Student: What surface does this nanobody cover on its target, a surface-adhesin E family protein from Acidovorax?

Target: MWLTITGDPQSATTDTVEVDATSAMAFESMRMVKLRVNRARPRTGFDGNPYQSYYSTAIVDCTEQKAWHRTLSLFEMPLWRGKMRIADSTEGEGREVSFAEMASNPRDRLIKAACAIALRGS

Starting nanobody: QVQLQESGGGLVQAGGSLRLSCAVSGILIRYYKLYWYRQAPGKQRELVAIILTDGTTFYADSAKGRFTISRDNTKNTVYLQMDNLKPEDTAVYYCNALRGTGNYWGQGTQVTVSS

Predicted complex (target, then binder):
């Protein structure tokens, strides 16, 4: 179940960020969530290779209001199509979530959503 | 005593609209995160919409563009406006209020969308 943070997941040319509301795990003030991102145009990853969409498992700190990618599965094509490559996490603290050059940067909105998803009680 | 009471469900033709209300007593909804969930027969309960204390809203993909969550703190009532209803929207709809350890559910209201 995808919760829309911004954009349109059916449009290849729209910047889109969504959170999987069923994937949320909590530990104290932290959340682990799966998210997916489509970029309106191709971009260069930190590994120097192109991508236009990706899945991520992200860690969100609800107290400090910060988020990091733990893993990234990158696609050169939009809408999560084609060959996937796994980007290595950086040693140490992992890469902070950033949506550079999105018109309405949804970072704070993503954090709000991840921290607002009610976890199913046991 | 905290009570959440949903109303406004019923039978409606596909393409129609309904407005659900959740009248709340015993707490002030202005301090709570507010949710709508739904559960169809034989399926797990699923999140439909969230409204935060500052008015920020989120919607599941299945609801975005058709459903609108809102609240009226003066009337202590949460709403779900449902437009362009589809048979797949047939479910029992529940409101939920959450603040810290306070977690309150309504009894649900049936929505049935005929083709």
């Amino acid at each position: 179940m995808w919760l829309t943070i911004t954009g349109d997941p059916q449009s290849a040319t729209t910047d889109t960020v969504e959170v999987d509301a069923t994937s949320a795990m909590a530990f104290e003030s932290m959340r682990m969530v799966k998210l997916r991102v489509n970029r309106a145009r191709p971009r260069t990853g930190f590994d120097g290779n192109p991508y236009q969409s990706y899945y991520s498992t992200a860690i969100v700190d609800c107290t400090e209001q910060k988020a990091w990618h733990r893993t990234l599965s990158l696609f050169e094509m939009p809408l999560w199509r084609g060959k996937m490559r796994i980007a290595d996490s950086t040693e140490g603290e992992g890469r902070e979530v950033s949506f550079a050059e999105m018109a309405s940067n949804p970072r704070d909105r993503l954090i709000k959503a991840a921290c607002a998803i009610a976890l199913r009680g046991s | 005593q905290v009570q959440l009471q949903e109303s406004g469900g019923g039978l409606v033709q596909a393409g129609g609209s309904l407005r659900l209300s959740c009248a709340v007593s015993g707490i002030l909804i202005r301090y709570y995160k507010l949710y709508w969930y739904r559960q169809a027969p034989g399926k797990q309960r699923e999140l439909v919409a969230i409204i935060l204390t500052d008015g920020t809203t989120f919607y599941a993909d299945s609801a975005k563009g058709r459903f609108t969550i809102s609240r009226d703190n003066t009337k202590n009532t949460v709403y779900l406006q449902m437009d362009n209803l589809k048979p797949e929207d047939t479910a029992v709809y529940y409101c939920n209020a959450l603040r810290g350890t306070g977690n309150y559910w309504g009894q649900g209201t049936q929505v049935t969308v005929s083709s």

Tutor: It covers the target's N-terminal strand, around W2 to I5, and a helix bearing R109, K112, A113 and A116. Numbering is sequential along each chain, with no antibody scheme. All structures and binding effects here are computed, not measured.

Student: Call the best design so far the parent sequence. Does the swap I50V retain, exceed or fall short of its binding?

Tutor: It is predicted to fall short. In CDR2, I50 only grazes target L3 and A116, yet valine yields no reliable pose. The missing methyl group may have filled useful space.

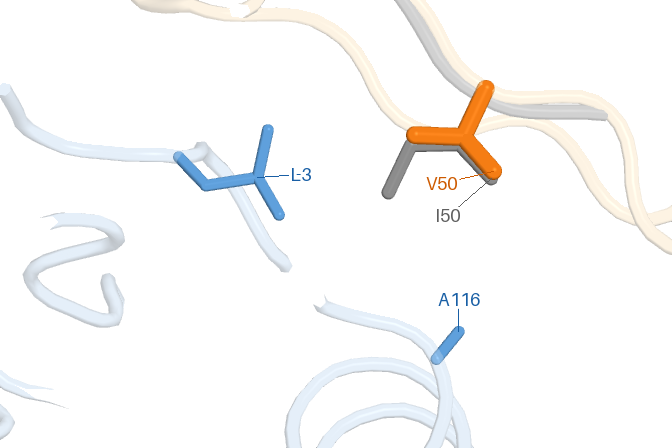
I50V overlaid on the earlier pose near target L3 and A116, with the old side chain gray, the new one orange and target residues blue. The close-ups each come from a single predicted structure, whose polar contacts are dashed; the text counts only contacts that most of the models share.

Student: Is the T56E variant a stronger binder?

Tutor: Yes, it is predicted to be stronger, and becomes the parent sequence. In CDR2, threonine hydrogen-bonds to target K112. Glutamate forms salt bridges with both R109 and K112 and rests against R109, so its charge and reach appear to suit this basic patch.

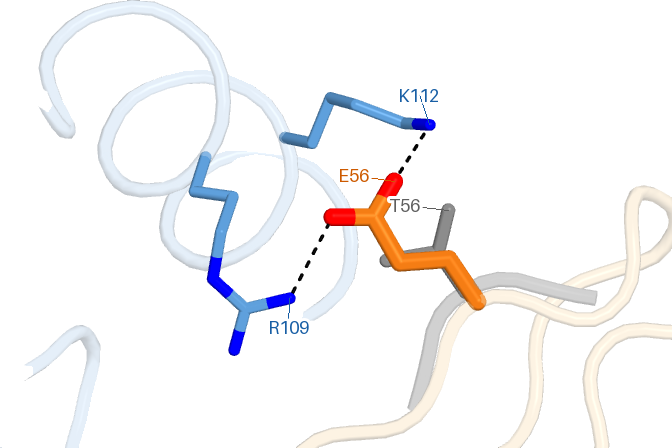
T56E beside target R109 and K112.

Student: Does F58R help or hurt?

Tutor: It hurts predicted binding badly. The CDR2 ring lies against target I5, R109, K112 and A113, spanning strand and helix. Arginine cannot be placed confidently, perhaps because it trades that packing for positive charge near basic residues.

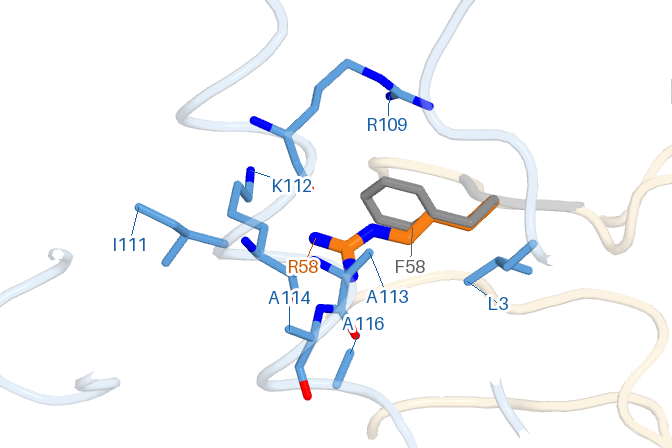
F58R overlaid on the earlier pose, near target L3, R109, K112 and A113.

Student: Could E56N/Y59V cost the binder some grip?

Tutor: Yes, the modelled grip loosens greatly, with no dependable pose. Neutral asparagine cannot keep the salt bridges to target R109 and K112. CDR2's Y59, whose backbone bonds to that of target T4, also changes, so neither swap takes sole blame.

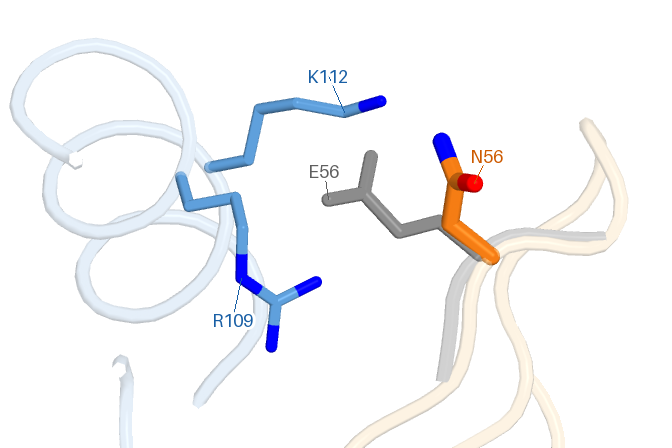
E56N overlaid on the earlier pose beside target R109 and K112.

Student: How does K33D compare with the parent sequence?

Tutor: Its predicted binding falls short. In CDR1, lysine brushes target C115 and A116, while aspartate makes no lasting contact. Shorter reach or reversed charge could be responsible.

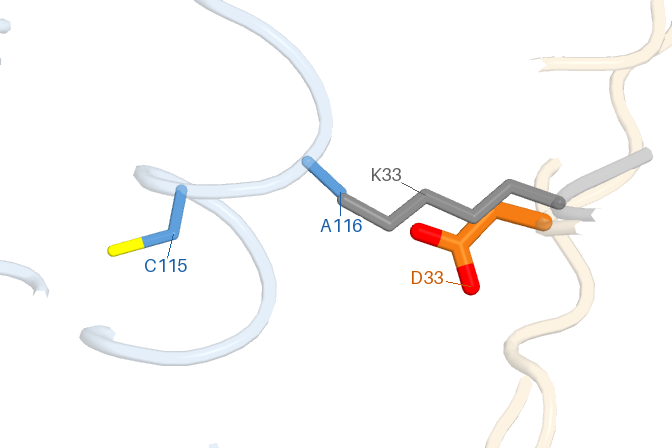
K33D near target C115 and A116.

Student: Does L52W make a stronger binder?

Tutor: No, it is predicted to be far weaker. CDR2's leucine sits against target K112, and tryptophan leaves the pose uncertain. There may be too little room beside the helix.

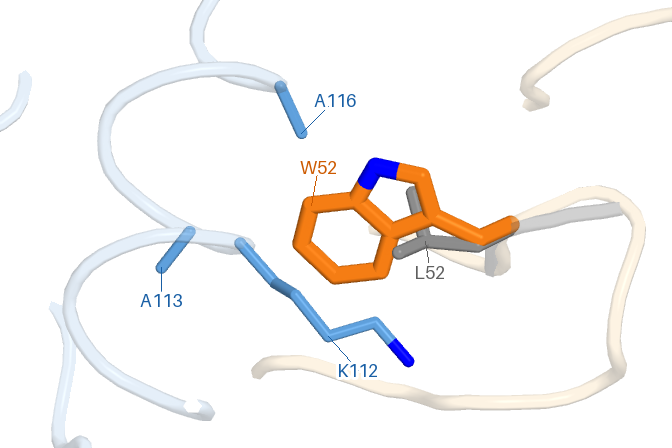
L52W overlaid on the earlier pose near target K112, A113 and A116.

Student: Is Y35W a help or a hindrance?

Tutor: A large hindrance, by the prediction. CDR1's tyrosine hydrogen-bonds to the backbone of target A116. Tryptophan is bulkier and lacks the hydroxyl, which may explain why no convincing pose emerges.

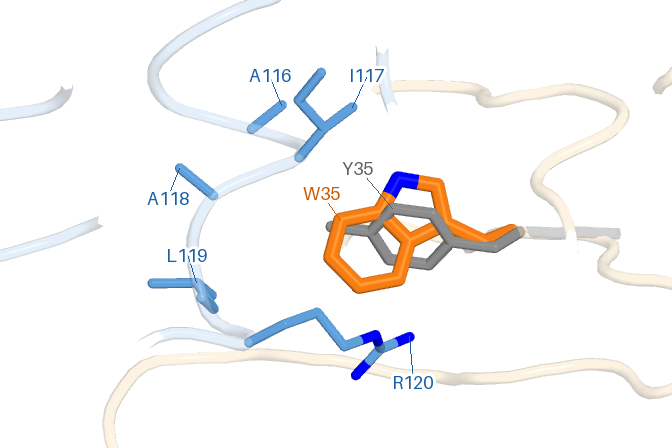
Y35W beside target residues A116 to R120.

Student: Could K33M loosen the grip?

Tutor: Yes, the computed grip loosens sharply. Methionine removes the charge, and the pose becomes unreliable. Lysine's faint contacts with target C115 and A116 do not explain so large a loss.

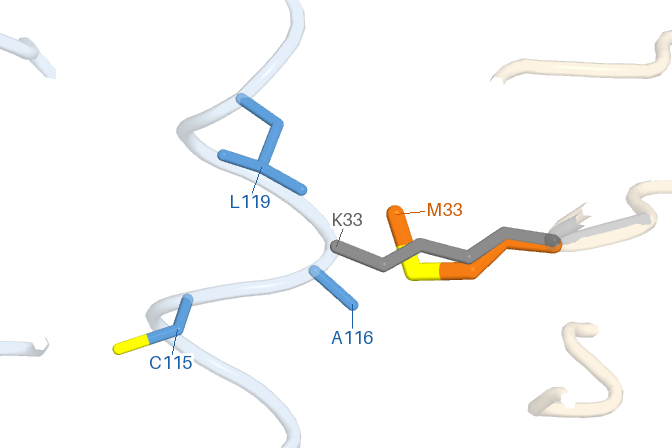
K33M near target C115, A116 and L119.

Student: Does Y35W/T57Q match, beat or trail the parent sequence?

Tutor: It trails far behind in predicted binding, with no settled pose. Y35's bond to target A116 is again at stake, while CDR2's T57 bonds through its backbone to target R109. Y35W alone does great harm, so this trial says little about glutamine.

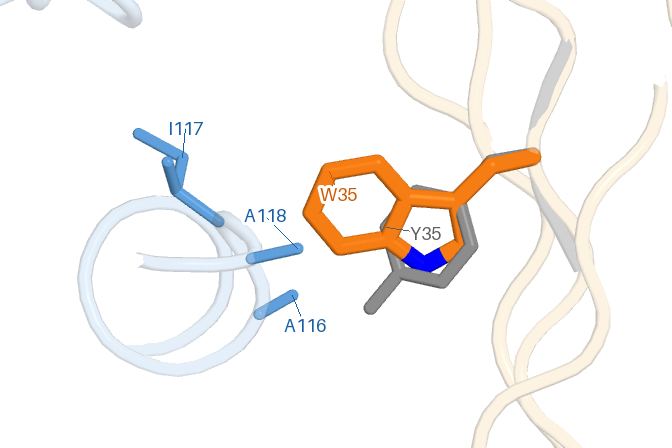
Y35W overlaid on the earlier pose near target A116, I117 and A118.

Student: Is K33Y/L98R a stronger binder?

Tutor: Yes, it is predicted to be far stronger, and both swaps join T56E in the parent sequence. Tyrosine packs against target A116, which lysine only brushed. In CDR3, leucine had no stable contact, while arginine just reaches target L119 and S122. Binder D61 loses its packing with target W2 and a hydrogen bond to T4. Better coverage of the helix end may outweigh that, but neither swap is tested alone.

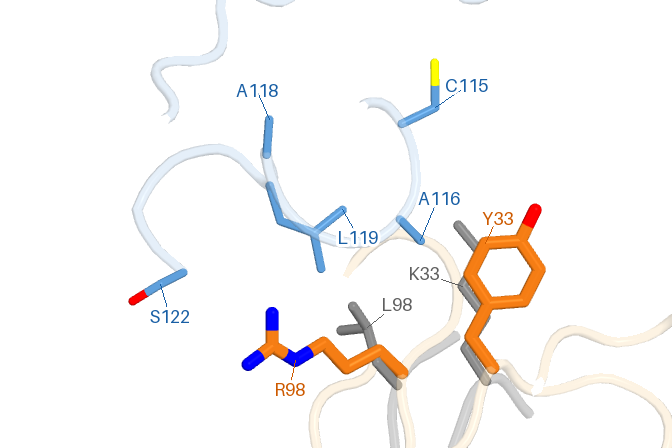
K33Y/L98R near target C115, A116, L119 and S122.

Student: Does Y31G help or hurt?

Tutor: Neither, in the prediction, so it is not kept. This CDR1 position has no consistent target contact with either residue. Packing against target M1 passes from binder E46 to L47.

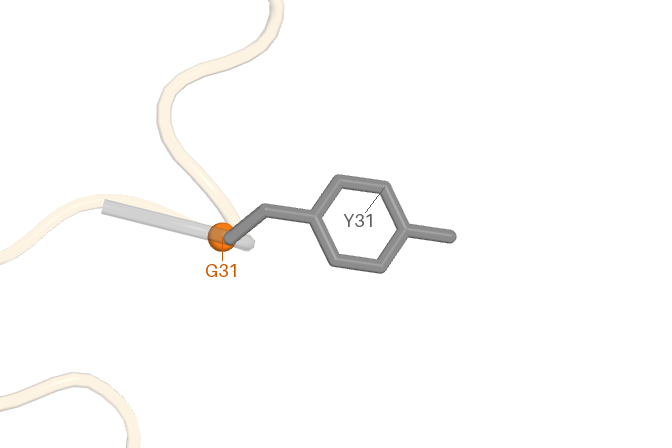
Y31G, with no target residue close enough to draw.

Student: Could D54R cost some grip?

Tutor: Yes, much of the predicted grip goes. CDR2's aspartate forms a salt bridge with target K112. Arginine probably repels that lysine, and no trustworthy pose results.

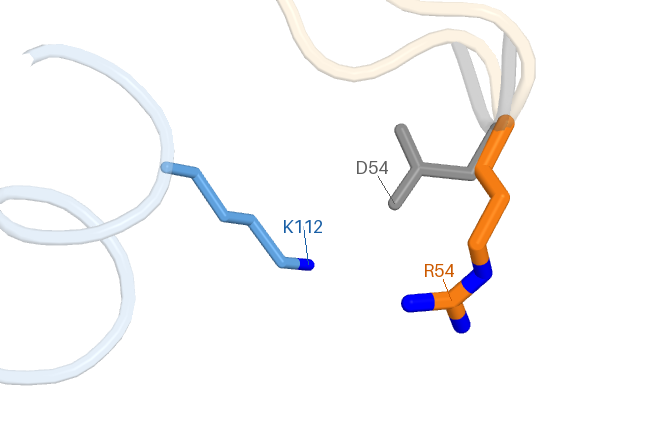
D54R overlaid on the earlier pose beside target K112.

Student: Does Y31G/T101S retain, exceed or fall short of the parent sequence's binding?

Tutor: It retains the predicted binding, and the parent sequence stands. Neither position 31 nor CDR3's 101 engages the target steadily, before or after. Binder L47 again replaces E46 against target M1.

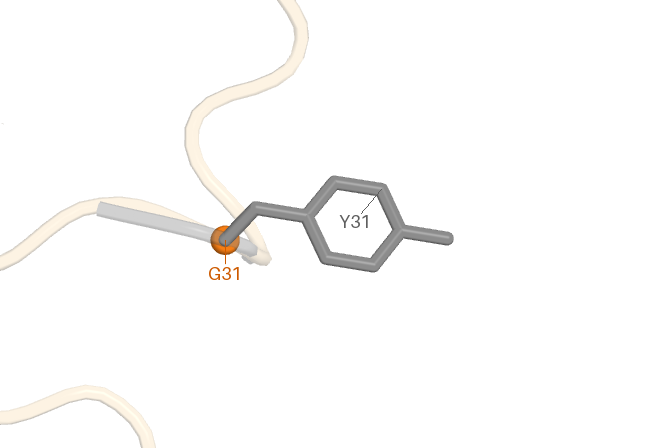
Y31G, with no target residue near enough to show.

Student: Does Y33K/E56D bind more strongly?

Tutor: No, it is expected to bind more weakly. Lysine merely skims target C115 and A116, giving up tyrosine's packing. The shorter aspartate keeps the salt bridge to target K112 but loses R109. Either loss could matter, although binder D61 regains packing with target W2.

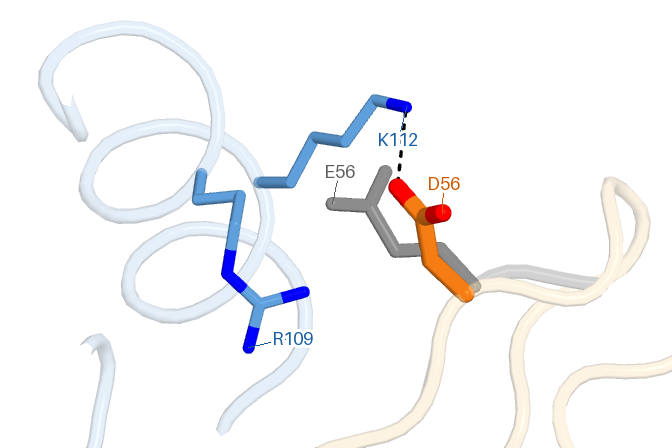
E56D beside target R109 and K112.

Student: Does Y33F/Y59K help or hurt?

Tutor: It hurts greatly in the prediction. Yet phenylalanine still meets target A116, and lysine keeps the backbone bond to target T4. Binder K64 loses its packing with T4, while binder E56 gains packing with R109 and binder D61 regains its W2 packing and T4 bond. These contacts do not explain the drop.

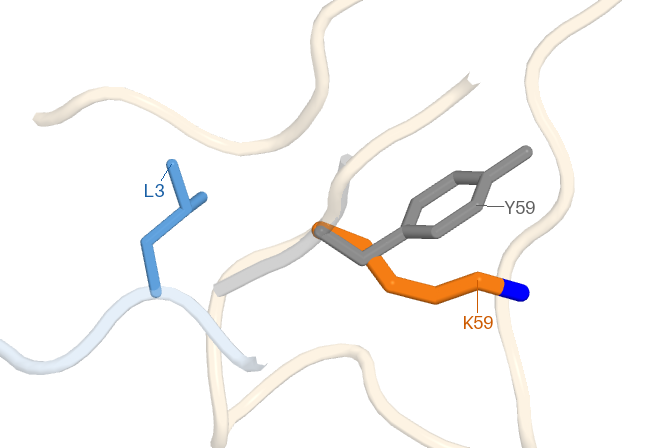
Y59K near target L3.

Student: Might E56F/Y59T weaken the hold?

Tutor: Yes, the modelled hold is far weaker and the pose uncertain. Phenylalanine cannot form salt bridges with target R109 and K112. Threonine might also disturb the backbone pairing with target T4, but the effects cannot be separated.

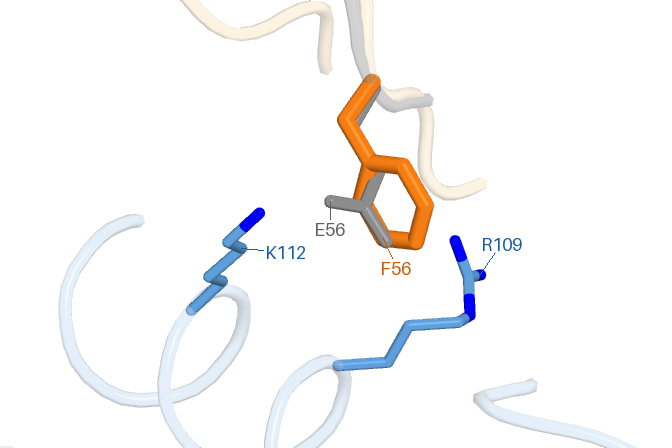
E56F overlaid on the earlier pose beside target R109 and K112.

Student: Where does L52D stand against the parent sequence?

Tutor: Far short in predicted binding, with no reliable pose. An acid near target K112 sounds attractive, but leucine probably packs along that lysine's hydrocarbon stretch, which aspartate would do poorly.

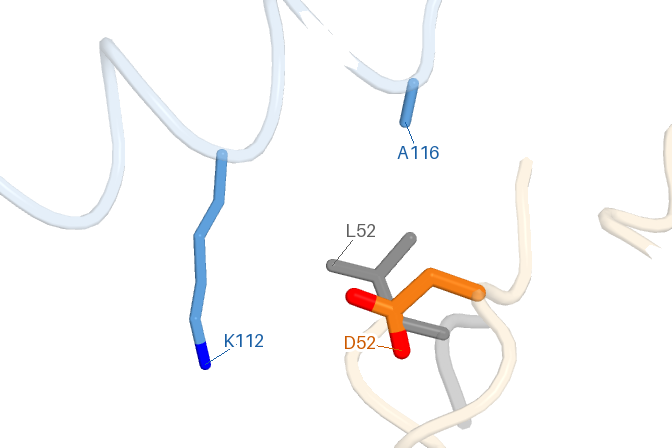
L52D near target K112 and A116.

Student: Is E56W a stronger binder?

Tutor: No, it is predicted to be far weaker, and cannot be placed confidently. Tryptophan adds bulk and removes the charge that paired with target R109 and K112, supporting a preference for an acid here.

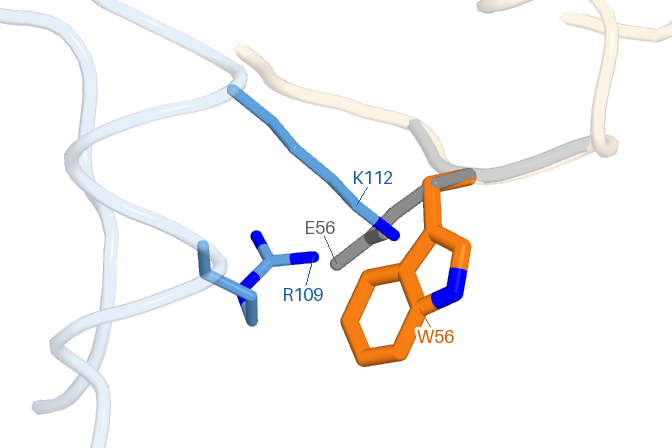
E56W overlaid on the earlier pose beside target R109 and K112.

Student: Does F58W/Y59F help or hurt?

Tutor: It hurts computed binding severely, leaving no clear pose. F58 fits against target I5, R109 and A113, where tryptophan may be too large. Y59, backbone-bonded to target T4, also loses its hydroxyl, so the cause remains open.

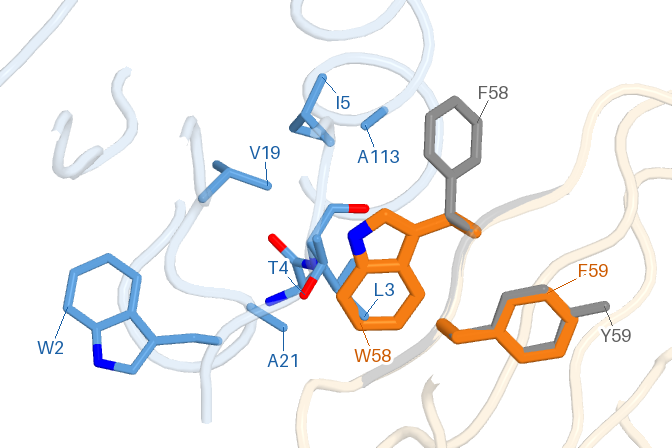
F58W/Y59F overlaid on the earlier pose near target L3, T4, I5 and A113.

Student: Which design comes out best overall?

Tutor: The one carrying K33Y/T56E/L98R. It is predicted to bind far better than the start, with moderate confidence in its interface.

Final nanobody: QVQLQESGGGLVQAGGSLRLSCAVSGILIRYYYLYWYRQAPGKQRELVAIILTDGETFYADSAKGRFTISRDNTKNTVYLQMDNLKPEDTAVYYCNARRGTGNYWGQGTQVTVSS

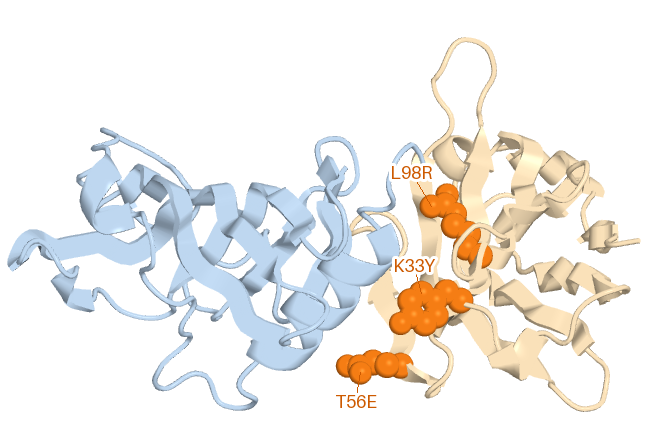
The final complex, with the target pale blue, the binder pale orange and side chains that differ from the start as orange spheres.

Student: So what does this target want from a binder?

Tutor: The predictions favor acids facing the target's basic helix: binder D54 against K112, and binder E56 reaching both R109 and K112. Beside them, they favor closely fitting hydrophobic side chains at binder I50, L52 and F58. Toward the helix end, they favor binder Y35 bonding to target A116, plus binder Y33 and R98 as a pair.

Along the target's strand, binder Y59 and D61 make backbone bonds to T4 and W2, and D61 forms a salt bridge with target R36. Keeping Y59 looks prudent, though it only ever changes alongside another swap. Binder positions 31 and 101 appear tolerant.

The predictions disfavor arginine at binder 54 or 58, tryptophan at 35, 52 or 56, aspartate at 33 or 52, methionine at 33, and valine at 50.